Client: What surface does this minibinder cover on its target, a mitochondrial import inner membrane translocase subunit from Rotaria?

Target sequence: MSLDTQKLDVNQRQQIMTSVQQQLAIQNAQELLQKLSDKCFKACIQKPGSTLSSSEQKCISQCSDRYMDAWNIVSRAYAERIKRESNRH

Starting binder, 94 residues: SEEGEGEDKTEEEKAAKAAAQFLAIVLREMLKRFRAEMPSPSLDEAIAELSEALKANKPESQLQALIDKYDPLLAKAMRKHMARDLGLPVDDDD

Computed backbone of the complex, before any changes:
Amino acid sequence: MSLDTQKLDVNQRQQIMTSVQQQLAIQNAQELLQKLSDKCFKACIQKPGSTLSSSEQKCISQCSDRYMDAWNIVSRAYAERIKRESNRH
Amino acid sequence: SEEGEGEDKTEEEKAAKAAAQFLAIVLREMLKRFRAEMPSPSLDEAIAELSEALKANKPESQLQALIDKYDPLLAKAMRKHMARDLGLPVDDDD
């Protein structure tokens, strides 16, 4: 946490942004996988069997795509917010 | 007699297996989506291994091991995607 300094050179800012990106990606990936699983399981699976049917797999794929679209929207909004705060000088 | 305990174990085992199968499918579909945007041999390998494990109806423990194995790859793919959105360098490594 070196954001307490008033001035950071370009390399230090790049390193901080990369570190924040890595943390968000790791945390977001695990959370996203769990959230997709919770929502799409309830939507697509009525009675779990030993294998998933073709219909269930298609439902999961379509459900996953919708949540990936939502993730992209949130991720882009967050990236734009970070860029705005970096430019507030 | 065996109704309560036996069914609880079976129901819990079925739920755990179904959750692992579902997680493996979701993970594979997410990796497929990232592969479509940024192809890599690591994504090809992960998708193939997950697909084979699902087709072979592997037990919960093996499916969970694959999910754990490929969680870092998913995180890496998401980092590359976010780096592009932020205007940061995007590595072409696997």
């Amino acid at each position: 946490m070196s954001l307490d300094t008033q001035k950071l050179d370009v390399n230090q800012r790049q390193q901080i942004m990369t570190s924040v990106q890595q943390q968000l990606a790791i945390q977001n990936a695990q959370e996203l996988l769990q959230k997709l699983s919770d929502k799409c399981f309830k939507a697509c699976i009525q009675k779990p069997g030993s294998t998933l049917s073709s219909s269930e797999q298609k439902c999961i794929s379509q459900c996953s795509d919708r949540y990936m679209d939502a993730w992209n929207i949130v991720s882009r909004a967050y990236a734009e917010r970070i860029k705005r705060e970096s430019n507030r000088h | 007699s065996e109704e309560g305990e036996g069914e609880d174990k079976t129901e819990e085992e079925k739920a755990a297996k179904a959750a692992a199968q579902f997680l493996a499918i979701v993970l594979r579909e997410m990796l497929k989506r990232f592969r479509a945007e940024m192809p890599s041999p690591s994504l090809d390998e992960a998708i193939a291994e997950l697909s084979e494990a699902l087709k072979a109806n592997k037990p919960e423990s093996q499916l969970q091991a694959l999910i754990d194995k490929y969680d870092p790859l998913l995180a890496k793919a998401m980092r590359k995607h976010m780096a592009r959105d932020l205007g940061l360098p995007v590595d072409d490594d696997d």

Consultant: Its first and third helices cover a largely helical surface where nonpolar side chains lie among polar and charged ones. Everything said here about structures and binding is computed, not measured.

Client: In the binder, Ala83 has no steady target contact and Gly87 grazes target Lys83. Do Ala83 to Ser and Gly87 to Trp together tend to improve or spoil binding?

Consultant: They are predicted to do neither. Trp87 rests against target Lys83 and Ser83 stays free. A contact from a loop may be too mobile to matter.

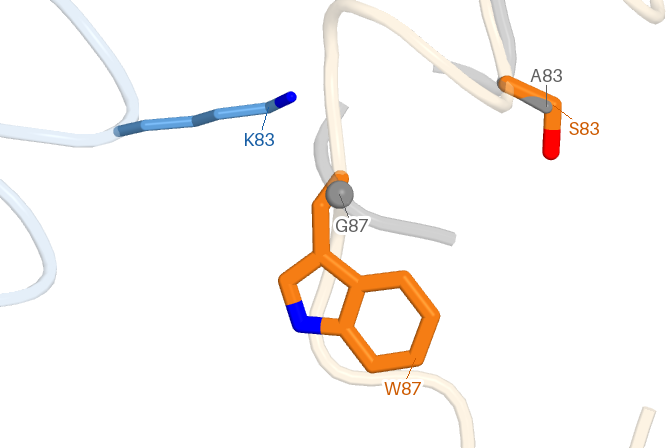
Gly87 to Trp and Ala83 to Ser with target Lys83, the old binder overlaid on the new pose, with old side chains gray, new ones orange and target residues blue. Here and below, any dashes link polar atoms that lie close in one sampled model; only those that persist from model to model count as bonds in the text.

Client: Binder Arg33 forms salt bridges with target Asp65 and Asp69, and binder Leu88 brushes target Gln21. Should Arg33 to Glu with Leu88 to Phe worry me?

Consultant: Yes, binding is predicted to worsen, and no reliable pose emerges. The aspartates may repel glutamate, though the two replacements cannot be judged separately.

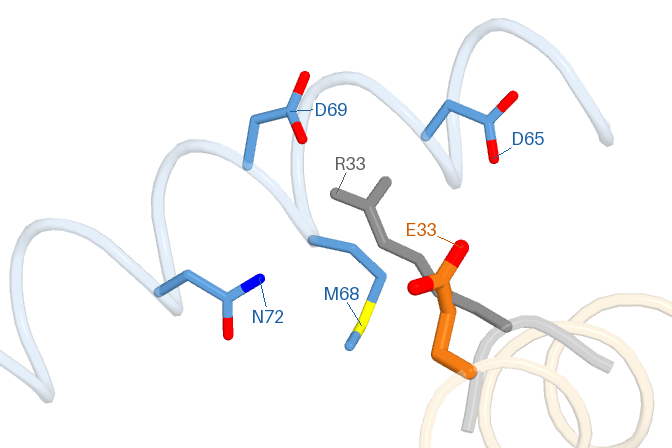
Arg33 to Glu, with target Asp65, Met68 and Asp69.

Client: Binder Phe34 lies against target Met68 and Trp71. True or false: Phe34 to Leu strengthens binding.

Consultant: False; predicted binding gets weaker, and the binder's placement becomes uncertain. Leucine probably cannot match the ring's broad contact with methionine and tryptophan.

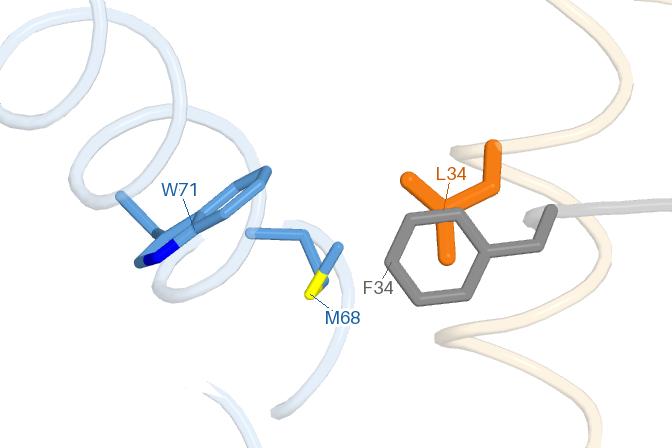
Phe34 to Leu, with target Met68 and Trp71.

Client: Asn57, in a binder loop, touches target Ser50. Does Asn57 to His reduce binding?

Consultant: No, predicted binding holds. Histidine only skims target Thr51, suggesting this loop contact contributes little.

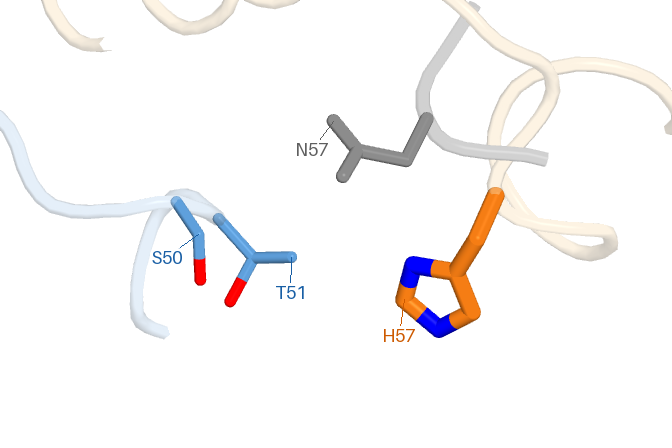
Asn57 to His, with target Ser50 and Thr51.

Client: Does Ala83 to Leu, at that binder position without a steady partner, improve or spoil binding?

Consultant: Neither, by prediction. Leucine finds no lasting contact either, so its extra nonpolar surface apparently goes unused.

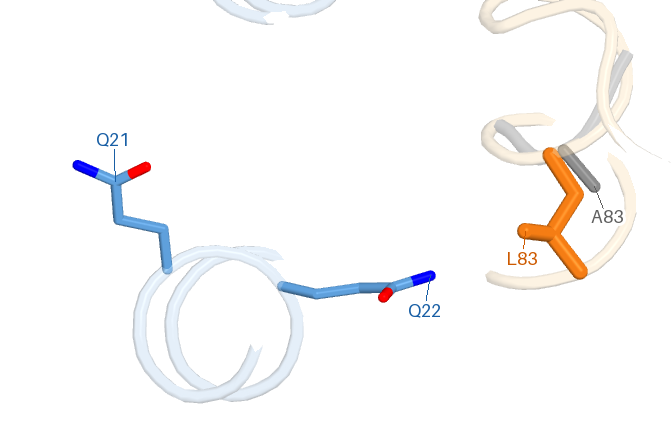
Ala83 to Leu, with target Gln21 and Gln22.

Client: Should I worry about Phe34 to Ile, replacing the ring that meets target Met68 and Trp71?

Consultant: Yes, binding is expected to worsen, with no dependable pose. Both leucine and isoleucine fall short, so this site seems to need the ring's size or flatness as well as its nonpolar character.

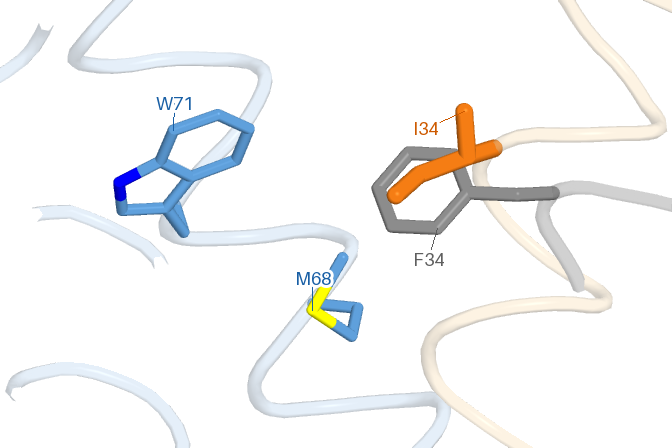
Phe34 to Ile, with target Met68 and Trp71.

Client: Binder Ala75 touches target Ile26. True or false: Ala75 to Tyr strengthens binding.

Consultant: False; modelled binding is essentially unchanged. Tyrosine reaches target Ala29 and Gln30, but binder Leu74 loses its contact with that alanine, perhaps an even trade.

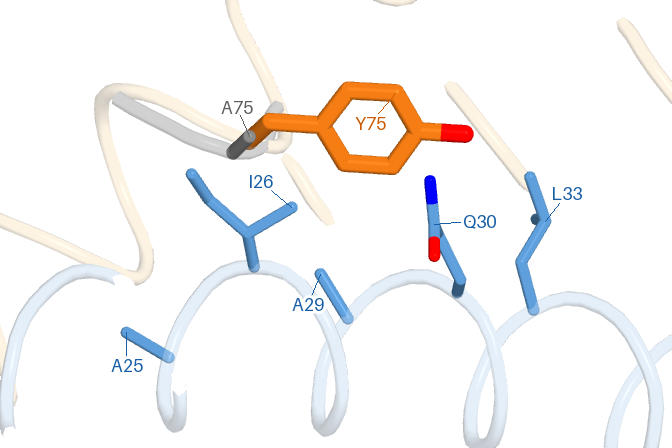
Ala75 to Tyr, with target Ile26, Ala29 and Gln30.

Client: Binder Phe22 nestles among target Ser37, Cys40, Phe41, Ile45 and Ile60, while binder Leu74 meets target Ala29. Does Phe22 to Pro with Leu74 to Tyr reduce binding?

Consultant: Yes, it reduces predicted binding and leaves no trustworthy pose. Proline likely distorts the first helix and gives up nonpolar contact, although the tyrosine may share responsibility.

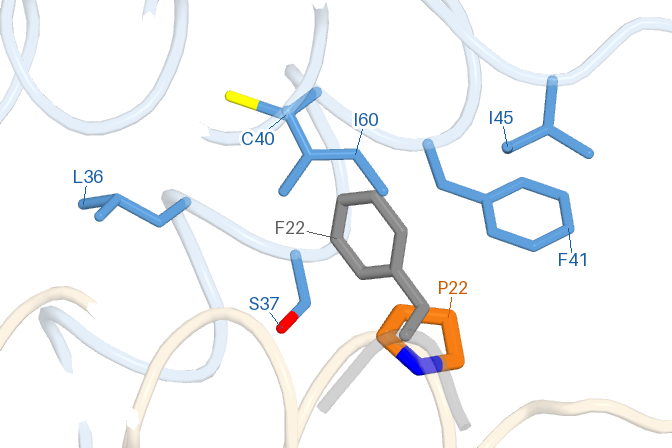
Phe22 to Pro, overlaid on the earlier design's pose, with target Ser37, Phe41 and Ile60.

Client: Binder Asp85 makes a backbone hydrogen bond to target Lys83. Does Asp85 to Phe tend to improve or spoil binding?

Consultant: It is predicted to improve it, making this variant the best design so far. The ring lies against target Ser75, Arg76 and Ala79. Alanine's methyl group and arginine's carbon chain probably suit a nonpolar partner better than a carboxylate.

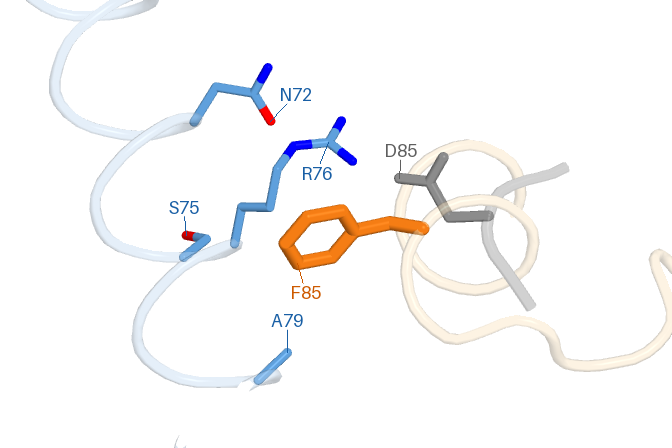
Asp85 to Phe, with target Ser75, Arg76 and Ala79.

Client: With Phe85 kept, binder Phe22 touches target Ser37, Cys40, Phe41 and Ile60. Is Phe22 to Tyr cause for concern?

Consultant: Yes, binding is predicted to worsen sharply, and the pose is unresolved. The added hydroxyl may crowd this mostly nonpolar pocket or be costly to bury.

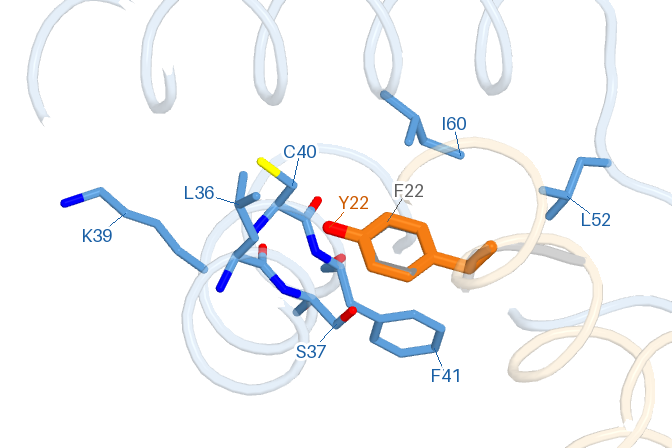
Phe22 to Tyr, overlaid on the earlier design's pose, with target Cys40, Phe41 and Ile60.

Client: Binder Asp71 hydrogen-bonds to target Gln30. True or false: Asp71 to Ile strengthens binding.

Consultant: True, predicted binding improves greatly, and Ile71 joins Phe85 in the best design so far. Isoleucine leans on the same glutamine. It likely avoids the cost of stripping water from a charge beside a rather nonpolar target helix.

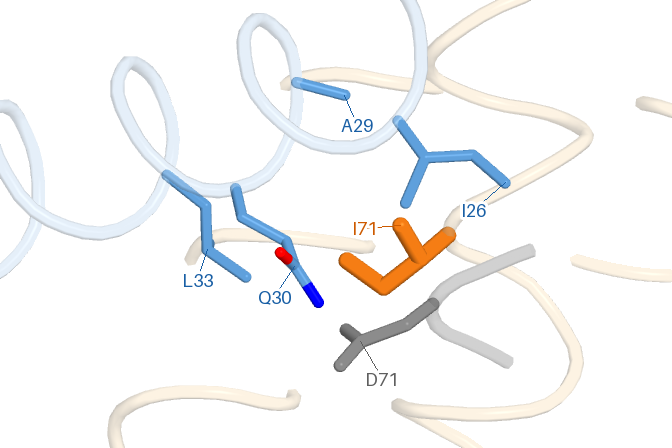
Asp71 to Ile, with target Ile26, Gln30 and Leu33.

Client: Binder Phe22 still occupies its pocket, and binder Phe85 contacts target Arg76, Ala79 and Lys83. Does Phe22 to Val with Phe85 to Leu reduce binding?

Consultant: No, it greatly increases predicted binding, so both are carried forward. Val22 touches target Ser37, Phe41 and Ile60. Leu85 covers target Ser75, Arg76 and Ala79, keeping the backbone hydrogen bond to Lys83. Binder Ala18 and Leu23 gain contacts, so the smaller valine may let the first helix settle closer, but neither replacement can be credited alone.

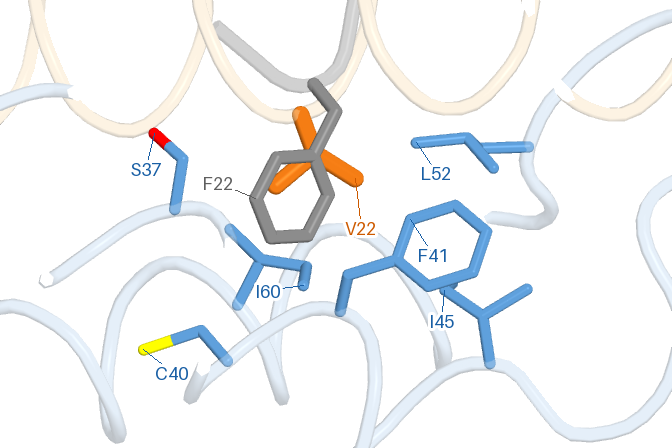
Phe22 to Val, with target Ser37, Phe41 and Ile60.

Client: Binder Arg33 pairs with target Asp65 and Asp69 and touches Met68. Does Arg33 to Asn improve or spoil binding?

Consultant: It seems to do neither in the predictions. Asparagine keeps the methionine contact and hydrogen-bonds to target Asn72, which loses its bond to binder His81. The salt bridges appear dispensable, perhaps offset by new hydrogen bonds to target Thr51 and Leu52.

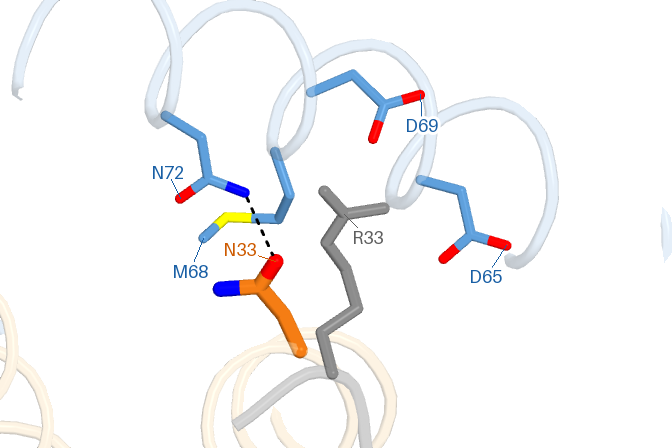
Arg33 to Asn, with target Asp65, Met68, Asp69 and Asn72.

Client: Binder Glu29 touches target Ser61, close to the like-charged Asp65. Should I worry about Glu29 to Lys?

Consultant: No, it seems to leave computed binding alone. Lysine gains a hydrogen bond to target Ser61 and a salt bridge to Asp65. These contacts do not explain the lack of improvement.

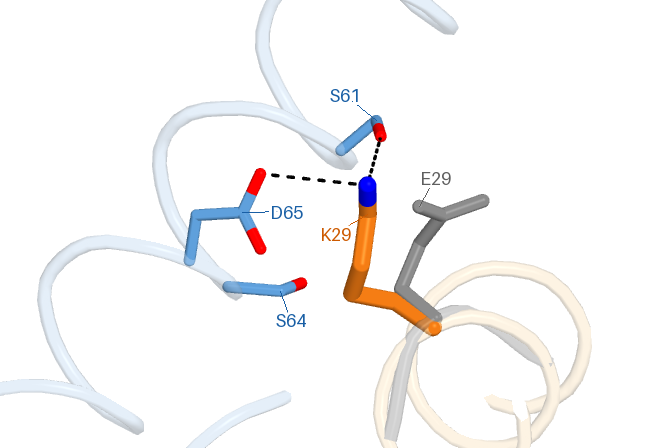
Glu29 to Lys, with target Ser61, Ser64 and Asp65.

Client: Binder Ile71 rests on target Gln30. True or false: Ile71 to Met strengthens binding.

Consultant: False; predicted binding is essentially unchanged, so isoleucine stays. Methionine also reaches target Ala29 and Leu33, suggesting that being nonpolar matters more here than reach.

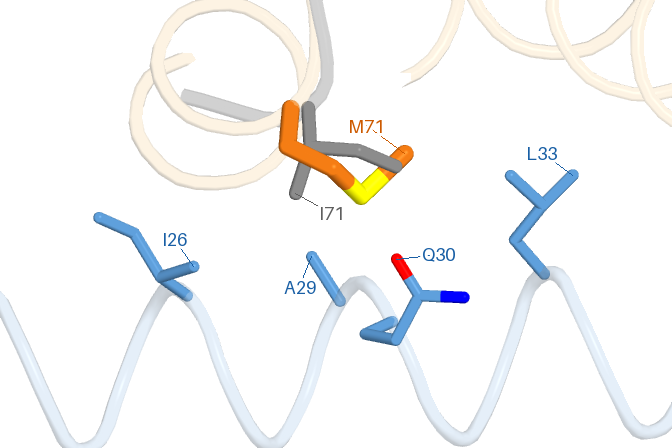
Ile71 to Met, with target Ala29, Gln30 and Leu33.

Client: Binder Val22 sits against target Ser37, Phe41 and Ile60. Does Val22 to Tyr reduce binding?

Consultant: Yes, it is predicted to reduce it. Tyrosine adds target Cys40 and a hydrogen bond to the Phe41 backbone, but binder Ala18, Gln21 and Leu23 each lose a contact. Its bulk may prop the helix away.

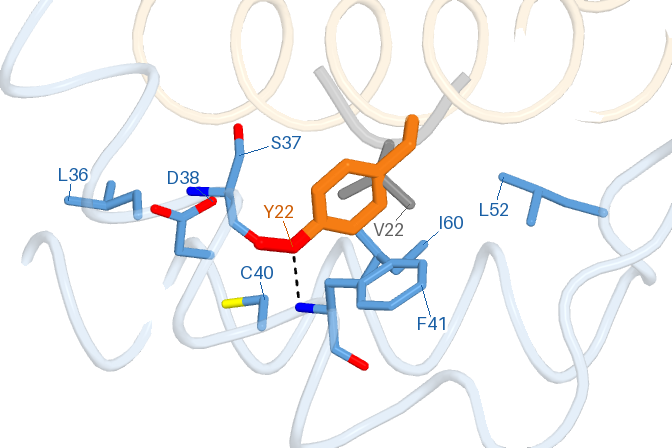
Val22 to Tyr, with target Ser37, Cys40, Phe41 and Ile60.

Client: Binder Arg79 touches target Ala25. Does Arg79 to Tyr tend to help or harm binding?

Consultant: It is expected to do neither. Tyrosine finds no stable partner, implying the original contact is worth little.

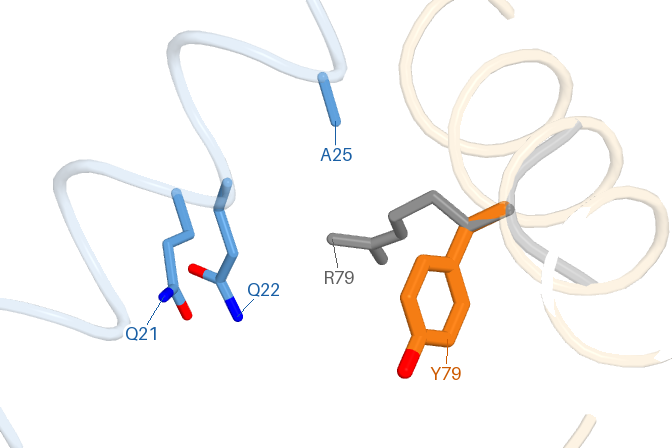
Arg79 to Tyr, with target Gln21, Gln22 and Ala25.

Client: Binder Arg28 only grazes target Ser61. Should Arg28 to Pro concern me?

Consultant: No, modelled binding stays about level. Proline makes no lasting contact, and binder Leu23 loses target Gln34. The contacts do not explain why a usual helix breaker is tolerated here.

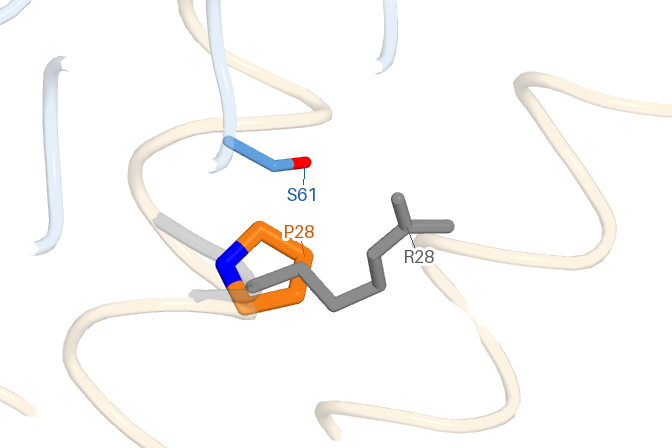
Arg28 to Pro, with target Ser61.

Client: Which design comes out best overall?

Consultant: The one carrying Phe22 to Val, Asp71 to Ile and Asp85 to Leu. It is predicted to bind far better than the start, with a confidently modelled interface.

Its sequence: SEEGEGEDKTEEEKAAKAAAQVLAIVLREMLKRFRAEMPSPSLDEAIAELSEALKANKPESQLQALIDKYIPLLAKAMRKHMARLLGLPVDDDD

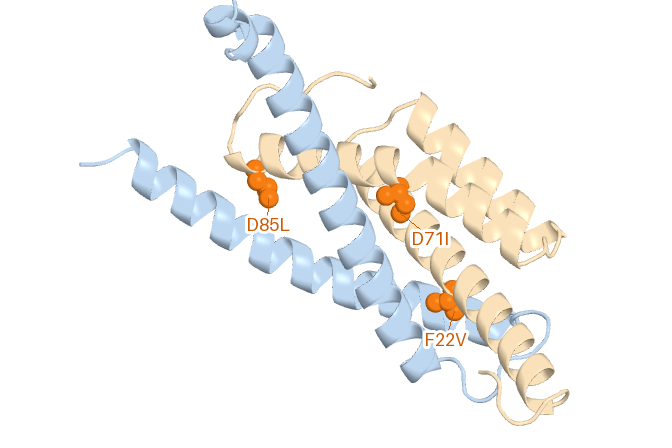
The final complex, with the target pale blue, the binder pale orange and side chains that differ from the start as orange spheres.

Client: What does this target want from a binder?

Consultant: The predictions favor a largely nonpolar face across two helices. On the binder's first helix, Val22 meets target Phe41 and Ile60, binder Leu23, Val26 and Met30 gather around target Leu33, and binder Phe34 lays its ring against target Met68 and Trp71. On the third helix, Met78 and His81 also meet that tryptophan. Nonpolar side chains are favored over aspartate at binder positions 71 and 85: isoleucine or methionine at 71, and at 85 phenylalanine or, paired with Val22, leucine.

The predictions argue against tyrosine at binder position 22 and leucine or isoleucine at 34. Proline at 22 and glutamate at 33 are also suspect, though each appears only alongside another replacement. Salt bridges to the target's acidic patch and extra bulk at the interface's edges bring no clear predicted gain.